# Changing an antibody Fv against a GIY-YIG nuclease family protein

Target, a GIY-YIG nuclease family protein from an Omnitrophica bacterium: MMWYVYLLRCGNGALYTGISIDVATRVQQHQAGKGSSYVRQHGAQDVVYSEPHRTKSEAMKRECEIKGWTRRKKLGLFGTRLVPSA

Starting Fv, numbered sequentially along each chain: VH: QVQLVQSGAEVKKPGASVKVSCKASGYTSTNNVIHWVRQAPGQGLEWIGKIFTNEDYVHFNQKFEDRATLTVDRSTSTVYMELSSLRSEDTAVYYCAKVEFLGFNYWGQGTTVTVSS VL: DIQMTQSPSSLSASVGDRVTITCRTSGNVEKFLAWYQQKPGKAPKLLIYNTNSLADAVPSRFSGSGSGTDYTLTISSLQPEDFATYYCQHNIISGYTFGGGTKVEIK

Backbone model:
Amino acid sequence: MMWYVYLLRCGNGALYTGISIDVATRVQQHQAGKGSSYVRQHGAQDVVYSEPHRTKSEAMKRECEIKGWTRRKKLGLFGTRLVPSA
Amino acid sequence: QVQLVQSGAEVKKPGASVKVSCKASGYTSTNNVIHWVRQAPGQGLEWIGKIFTNEDYVHFNQKFEDRATLTVDRSTSTVYMELSSLRSEDTAVYYCAKVEFLGFNYWGQGTTVTVSS
Amino acid sequence: DIQMTQSPSSLSASVGDRVTITCRTSGNVEKFLAWYQQKPGKAPKLLIYNTNSLADAVPSRFSGSGSGTDYTLTISSLQPEDFATYYCQHNIISGYTFGGGTKVEIK
Repeated sequence: MMWYVYLLRCGNGALYTGISIDVATRVQQHQAGKGSSYVRQHGAQDVVYSEPHRTKSEAMKRECEIKGWTRRKKLGLFGTRLVPSA
Repeated sequence: QVQLVQSGAEVKKPGASVKVSCKASGYTSTNNVIHWVRQAPGQGLEWIGKIFTNEDYVHFNQKFEDRATLTVDRSTSTVYMELSSLRSEDTAVYYCAKVEFLGFNYWGQGTTVTVSS
Repeated sequence: DIQMTQSPSSLSASVGDRVTITCRTSGNVEKFLAWYQQKPGKAPKLLIYNTNSLADAVPSRFSGSGSGTDYTLTISSLQPEDFATYYCQHNIISGYTFGGGTKVEIK
């Protein structure tokens, strides 16, 4: 059974970090207001990143690590910053 | 109420570049993710890439990484897609789209780009 | 990269028929699977997101199901306005790949 660490984009633009064995179902719970209080307050928009882990413990450690990152570092998981021309 | 309005059709020669615009309206566009998708005549849909309009972050389909550029003008709520070194196989309708609820809910009207000698 | 295989590539059906379209993926897409309808000369329209959630204003005759690598779109009673091409799409991680499309023609 794989555990996924995911990033959810919220209505205020924030990147919420969570874990689940079924991210799609978990996001439906968030959209229905049955998830975390943060996501309930700001709304769920879309999942922008997901990575698999073999155990819940590994996923929880990774979740904690990502939660400590700056927004820019989180964005680096699934995008690259544009280099200004000139 | 959300609208994505794209620039008009383009005719280009091989080796040239094209820049297609996509203007968002109907809500605050400064905190959005805009995707680009194309469709060659008689063919399916092909994802090109996305841009986070507030952070200037991009993510491309690897196929287009070397030739595509996505930019945003926040003052006009307009995203631009530029494709360089055009070939005849780049002839397609180019769409911008916005994601809400884990799907592309809003699409621009499409921009036909024709690459011919 | 995740490859998406739709079947059939085309089909013909009568008004009132039940139509099922399948989408198979080369890897687990974690139910992040959407379905789009496209009519000639028009942009695609989102029908289903997150495997089985109906988009706004989409008729209840459309439904989606699936998990892992196997997904389906079902039209329970085909209507004349359902003549279109249908695309599946995964929409997470490193890409947003579309299936090759299924053209639905009404007899």

All structures and binding outcomes here were computed, and none was tested experimentally.

## 1. Heavy-chain Y57K

This change replaced an aromatic residue in CDR-H2 with lysine. The starting Fv had no reliable pose, so the contacts of Y57 were unknown.

Predicted binding after Y57K was weaker. The mutant could not be placed reliably either, leaving no structural explanation.

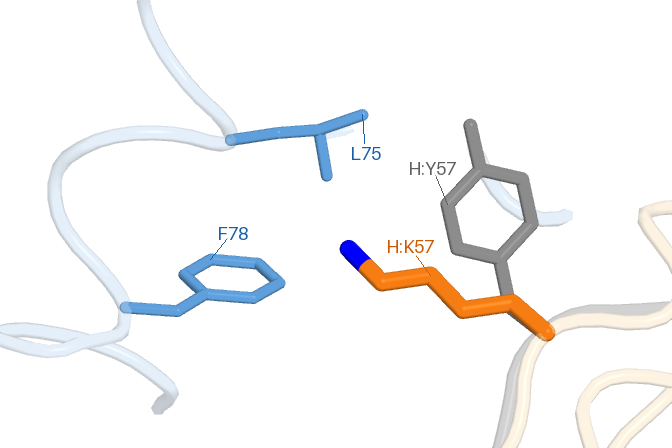
Heavy-chain Y57K with target L75 and F78, showing the old side chain in gray, the new in orange and target residues in blue. Dashes in these pictures mark polar contacts in a single prediction; the text follows the consensus of the predictions, so the two can differ.

## 2. Heavy-chain V33T/F52Y

These changes added hydroxyl groups in CDR-H1 and CDR-H2, where the original contacts were likewise unknown.

The V33T/F52Y mutant was a stronger predicted binder and became the parent sequence. A defined pose emerged, with Y52 against target R9 and F78, and T33 grazing target R9, Q45 and D46. Hydroxyls may suit this polar patch, although neither change was tested alone.

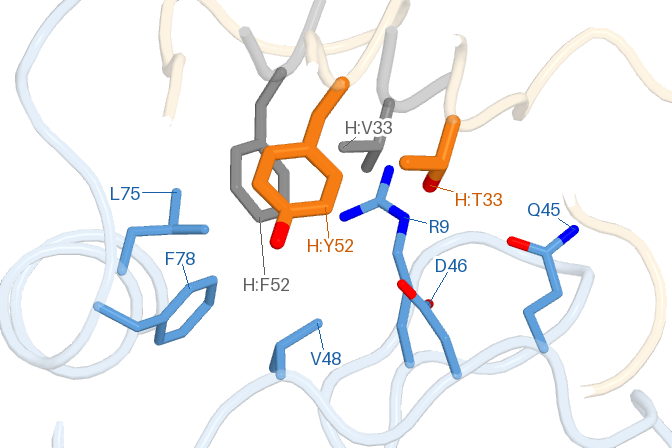
Heavy-chain V33T/F52Y with target R9, Q45, D46 and F78.

## 3. Heavy-chain T33N/Y57R

T33 lay at the edge of that patch, while Y57 rested on target L75, G79, T80 and R81.

Introducing T33N/Y57R left predicted affinity essentially unchanged, and the parent sequence was kept. N33 brushed target D46, while R57 retained much of the packing and hydrogen-bonded to target T80. Gains elsewhere, including a salt bridge from heavy-chain K50 to target D46, may have offset losses such as the backbone hydrogen bond from heavy-chain L102 to target Q45.

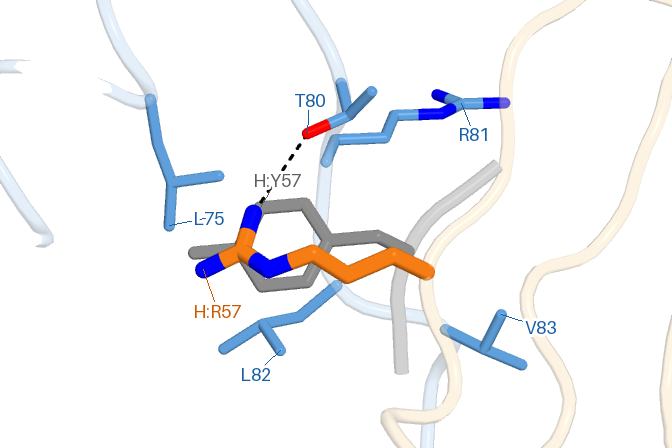
Heavy-chain Y57R with target L75, T80, R81 and L82.

## 4. Light-chain F32K

F32, in CDR-L1, packed against target V23, A24 and V47.

Introduced into the parent sequence, F32K produced a large loss in predicted binding. The mutant had no dependable pose. Lysine probably could not replace the ring's broad nonpolar surface, and burying its charge in this hydrophobic patch would be costly.

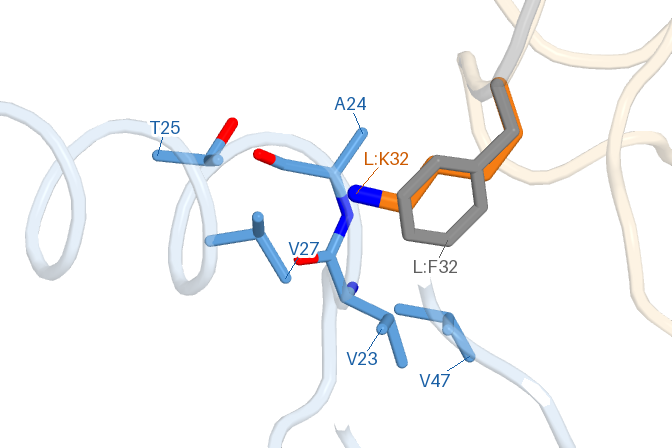
Light-chain F32K with target V23, A24 and V47.

## 5. Light-chain N50L

N50, in CDR-L2, made slight contact with the target helix at A24 and Q28.

Modelled binding after N50L was about the same, so the change was dropped. Leucine packed on target A24, but that small surface apparently offered little to gain.

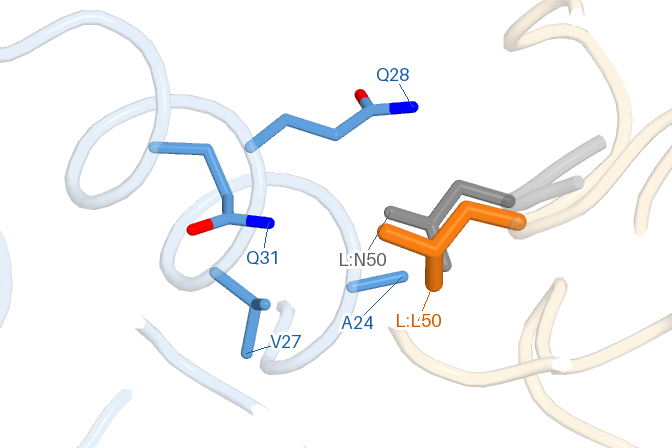
Light-chain N50L with target A24 and Q28.

## 6. Heavy-chain L102Y

L102, in CDR-H3, packed on target V27, Q45 and D46 and shared a backbone hydrogen bond with Q45.

The L102Y mutant was a weaker predicted binder than the parent sequence. Its pose was uncertain. The larger, rigid ring may not have fitted where leucine sat between the target's helix and strand.

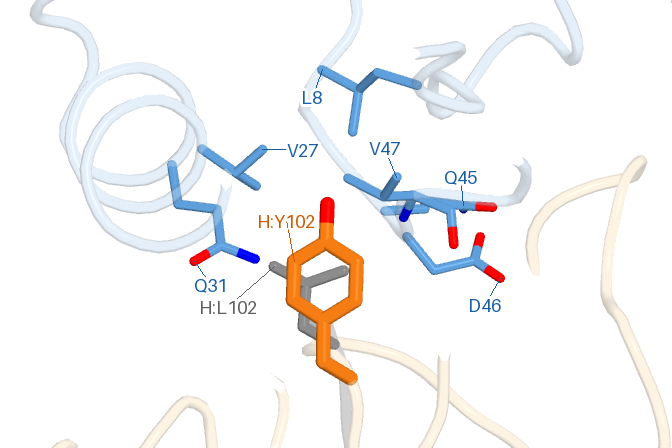
Heavy-chain L102Y with target V27, Q45 and D46.

## 7. Light-chain I93V

I93, in CDR-L3, lay against the target strand at V48 and Y49.

Introducing I93V made no appreciable difference to predicted affinity, and isoleucine stayed. The shorter valine only grazed target S50, suggesting that the extra packing of isoleucine contributed little.

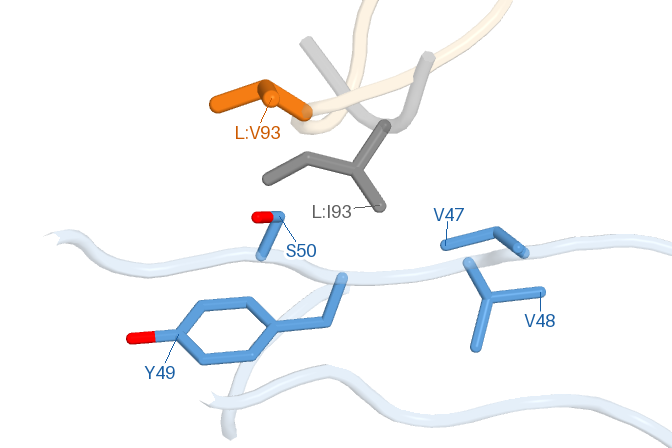
Light-chain I93V with target V48, Y49 and S50.

## 8. Heavy-chain Y57E

Here an acid replaced the tyrosine that rested on target L75, G79, T80 and R81.

Y57E produced a gain in predicted binding and entered the parent sequence. The pose shifted, and E57 formed salt bridges with target R9 and R71 while packing on L82. Heavy-chain N31 and N32 gained hydrogen bonds to target Q45, although heavy-chain E55 lost its bridge to target R71. Charge pairing probably explained why glutamate helped where lysine and the arginine-containing mutant had not.

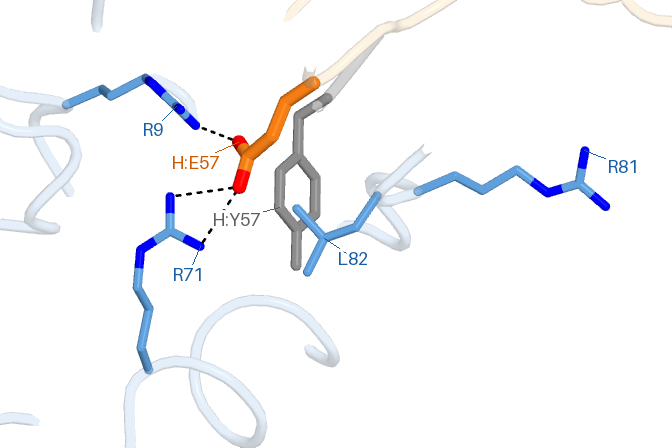
Heavy-chain Y57E with target R9, R71, R81 and L82.

## 9. Heavy-chain N31Y/N54I with light-chain I93V

Heavy-chain N31 packed on target Q45 and hydrogen-bonded to its backbone. Heavy-chain N54 skimmed target G11, and light-chain I93 lightly touched target V47 through S50.

Predicted binding after these changes was much weaker. No reliable pose remained. Because I93V had been tolerated earlier, replacing the small polar asparagines was the likelier cause, though their effects could not be separated.

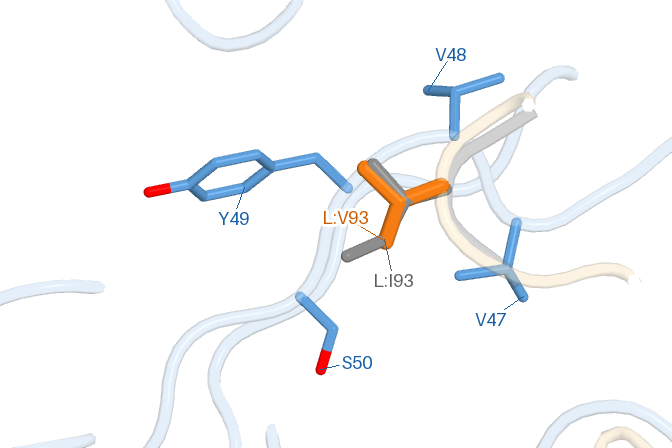
Light-chain I93V with target V47, V48, Y49 and S50.

## 10. Light-chain S53T

S53, in CDR-L2, hydrogen-bonded to target Q28.

The S53T mutant was much like the parent sequence in predicted binding and was not retained. Threonine made only glancing contact with target Q28, so the serine's hydrogen bond appeared dispensable.

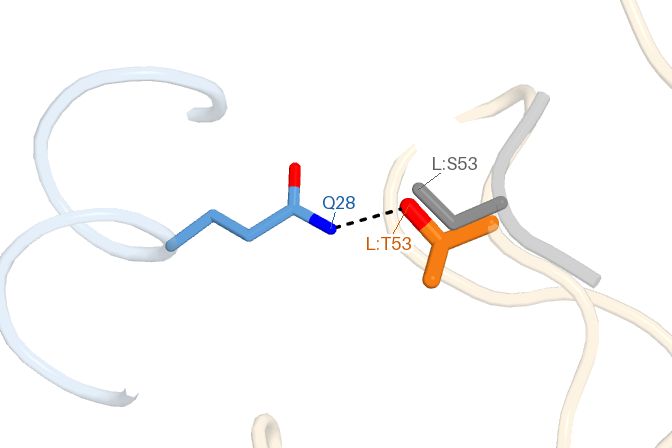
Light-chain S53T with target Q28.

## 11. Heavy-chain N31Y with light-chain S53V/Y96R

Each original residue made a hydrogen bond: heavy-chain N31 to the backbone of target Q45, light-chain S53 to target Q28, and light-chain Y96 to target D46.

Introducing these changes decreased predicted affinity. Y31 packed on target G11, G43 and Q45 without the hydrogen bond, V53 brushed target Q28, and R96 formed a salt bridge with target D46. Heavy-chain N32 also lost its bond to target Q45, and heavy-chain E65 its salt bridge to target R81. The new charge pair apparently could not make up for these losses.

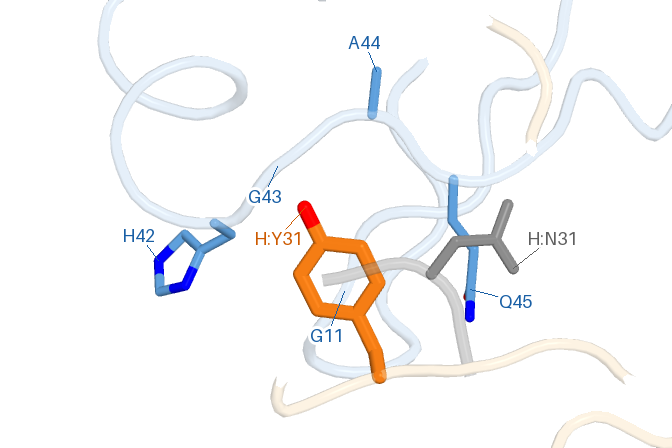
Heavy-chain N31Y with target G11, G43 and Q45.

## 12. Heavy-chain F101N

F101, in CDR-H3, made only marginal contact with target Q31.

F101N produced no net change in predicted binding, and the parent sequence stood. Asparagine touched target Q31 just as lightly. Unlike light-chain F32, this ring seemed to do little at the interface.

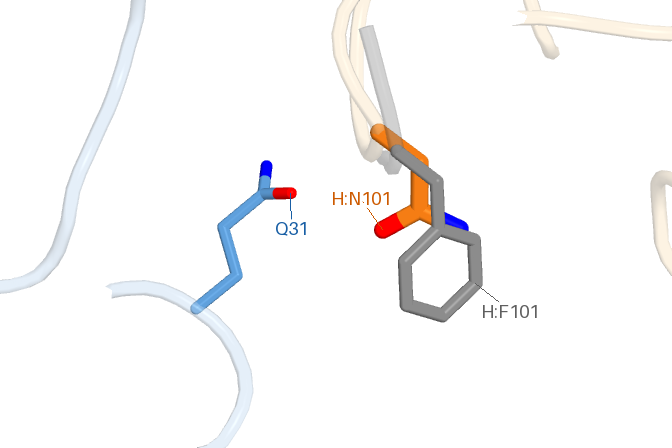
Heavy-chain F101N with target Q31.

## 13. Heavy-chain E55D

E55, in CDR-H2, formed a salt bridge with target R9.

Computed binding after E55D was about the same, and glutamate was kept. Aspartate preserved the bridge, suggesting that either length of acid could reach the arginine.

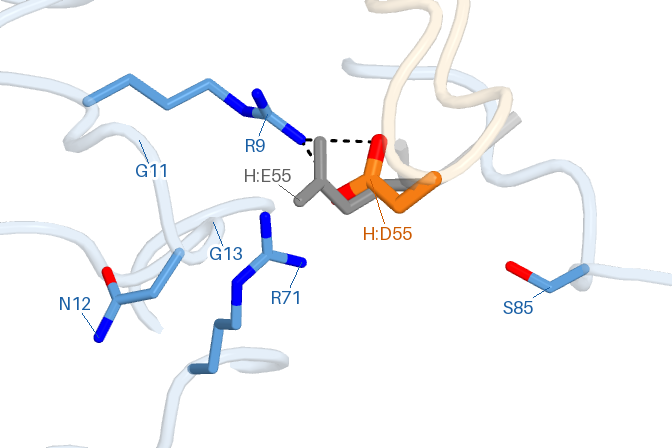
Heavy-chain E55D with target R9, G13 and R71.

## 14. Heavy-chain E57K with light-chain I93V

Heavy-chain E57 paired with target R9 and R71 and packed on L82. Light-chain I93 skimmed target V47 through S50.

This mutant was a weaker predicted binder than the parent sequence. K57 lost the salt bridges and merely grazed target V83, and heavy-chain N32 lost its bond to target Q45. V93 packed on target V48 and Y49 and gained a backbone hydrogen bond with V47. Reversing the charge beside the arginines was therefore the likely cause.

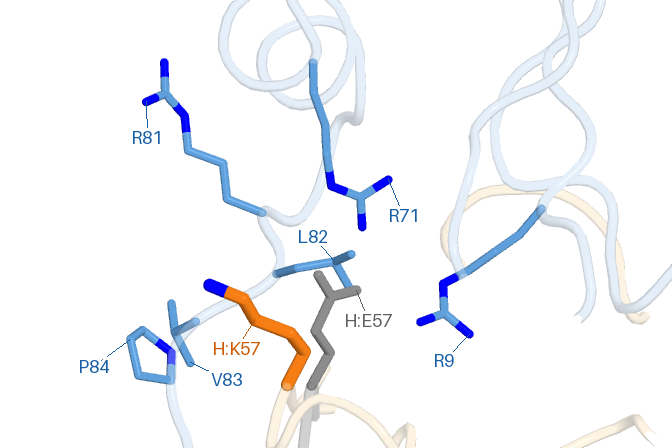
Heavy-chain E57K with target R9, R71 and V83.

## 15. Heavy-chain N31H/Y52Q

N31 held the backbone of target Q45, while Y52 packed on target R9 and D46 and hydrogen-bonded to D46.

Introducing N31H/Y52Q sharply decreased predicted affinity. The mutant could not be placed with confidence. Glutamine lacks tyrosine's flat packing surface, and histidine may have disturbed the bond to target Q45. Either or both could have been responsible.

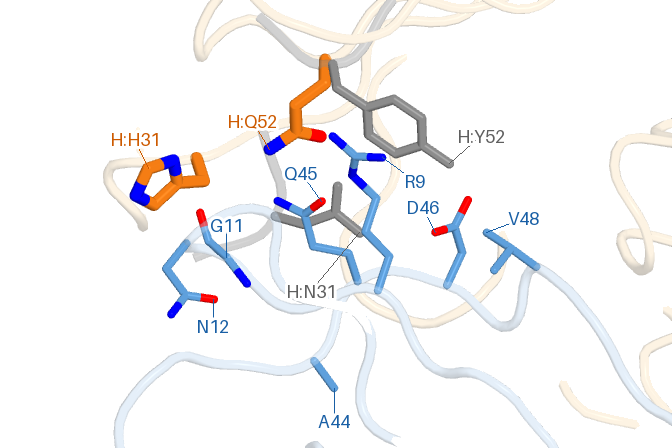
Heavy-chain N31H/Y52Q with target R9, Q45 and D46.

## 16. Heavy-chain D56G with light-chain E30L/I92Y

Heavy-chain D56 packed on target S85. Light-chain E30 packed on target Y4 and hydrogen-bonded to S50, while light-chain I92 grazed target V47 and S50.

Together, these changes produced a large gain in predicted binding and were carried forward. L30 kept the packing on target Y4, Y92 took over the hydrogen bond to target S50, and G56 made no lasting contact. Heavy-chain N32 and E55 gained hydrogen bonds to target Q45 and the G13 backbone, respectively. Leucine may have suited the target's aromatic ring better than an acid, and glycine may have relaxed CDR-H2, but no change was tested alone.

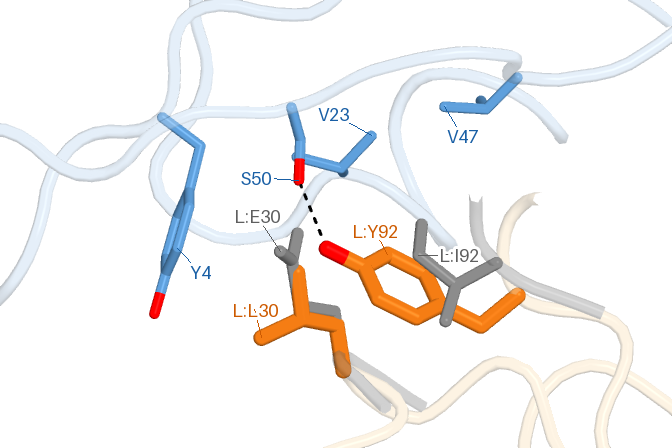
Light-chain E30L/I92Y with target Y4, V47 and S50.

## 17. Heavy-chain N32Y/E55D/E57K

N32 hydrogen-bonded to target Q45 through both side chain and backbone. E55 engaged target R9 and the G13 backbone, and E57 paired with target R9 and R71.

Predicted binding after N32Y/E55D/E57K was weaker. D55 kept its salt bridge but lost the backbone bond, K57 only packed on target L82, and Y32 made slight contact with target Q45. Heavy-chain T30 and N31 also lost their bonds to target Q45. Charge reversal and a disrupted CDR-H1 network both probably contributed.

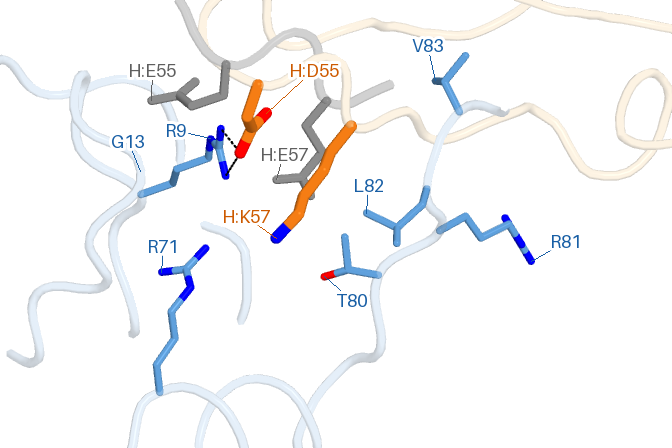
Heavy-chain E55D/E57K with target R9, G13, R71 and L82.

## The final design and what the target favored

Mutant 16 was best overall, combining heavy-chain V33T/F52Y/D56G/Y57E with light-chain E30L/I92Y. Its predicted binding far exceeded that of the starting Fv, although the modelled interface was only moderately confident.

Final sequence: VH: QVQLVQSGAEVKKPGASVKVSCKASGYTSTNNTIHWVRQAPGQGLEWIGKIYTNEGEVHFNQKFEDRATLTVDRSTSTVYMELSSLRSEDTAVYYCAKVEFLGFNYWGQGTTVTVSS VL: DIQMTQSPSSLSASVGDRVTITCRTSGNVLKFLAWYQQKPGKAPKLLIYNTNSLADAVPSRFSGSGSGTDYTLTISSLQPEDFATYYCQHNYISGYTFGGGTKVEIK

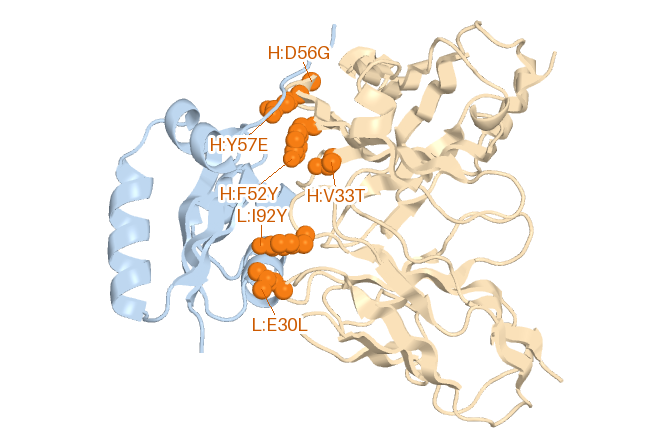
The final complex, with the target in pale blue, the binder in pale orange and side chains that differ from the start as orange spheres.

On the heavy chain, the predictions favored acids at 55 and 57, facing target R9 and R71. They also favored small polar residues at 30–32 around target Q45, tyrosine at 52 against target R9 and D46, and leucine at 102, finally resting on target V27 and Q31.

On the light chain, they favored phenylalanine at 32 over target V23, A24 and V47. The best combination also placed leucine at 30 against target Y4 and tyrosine at 92 bonding to target S50. Light-chain 50, 53 and 93 and heavy-chain 101 tolerated the single changes tried.

The predictions argued against lysine at heavy-chain 57 or light-chain 32, and against tyrosine at heavy-chain 102. Bulky rings at heavy-chain 31 or 32 also appeared unfavorable, though they were tested only alongside other changes.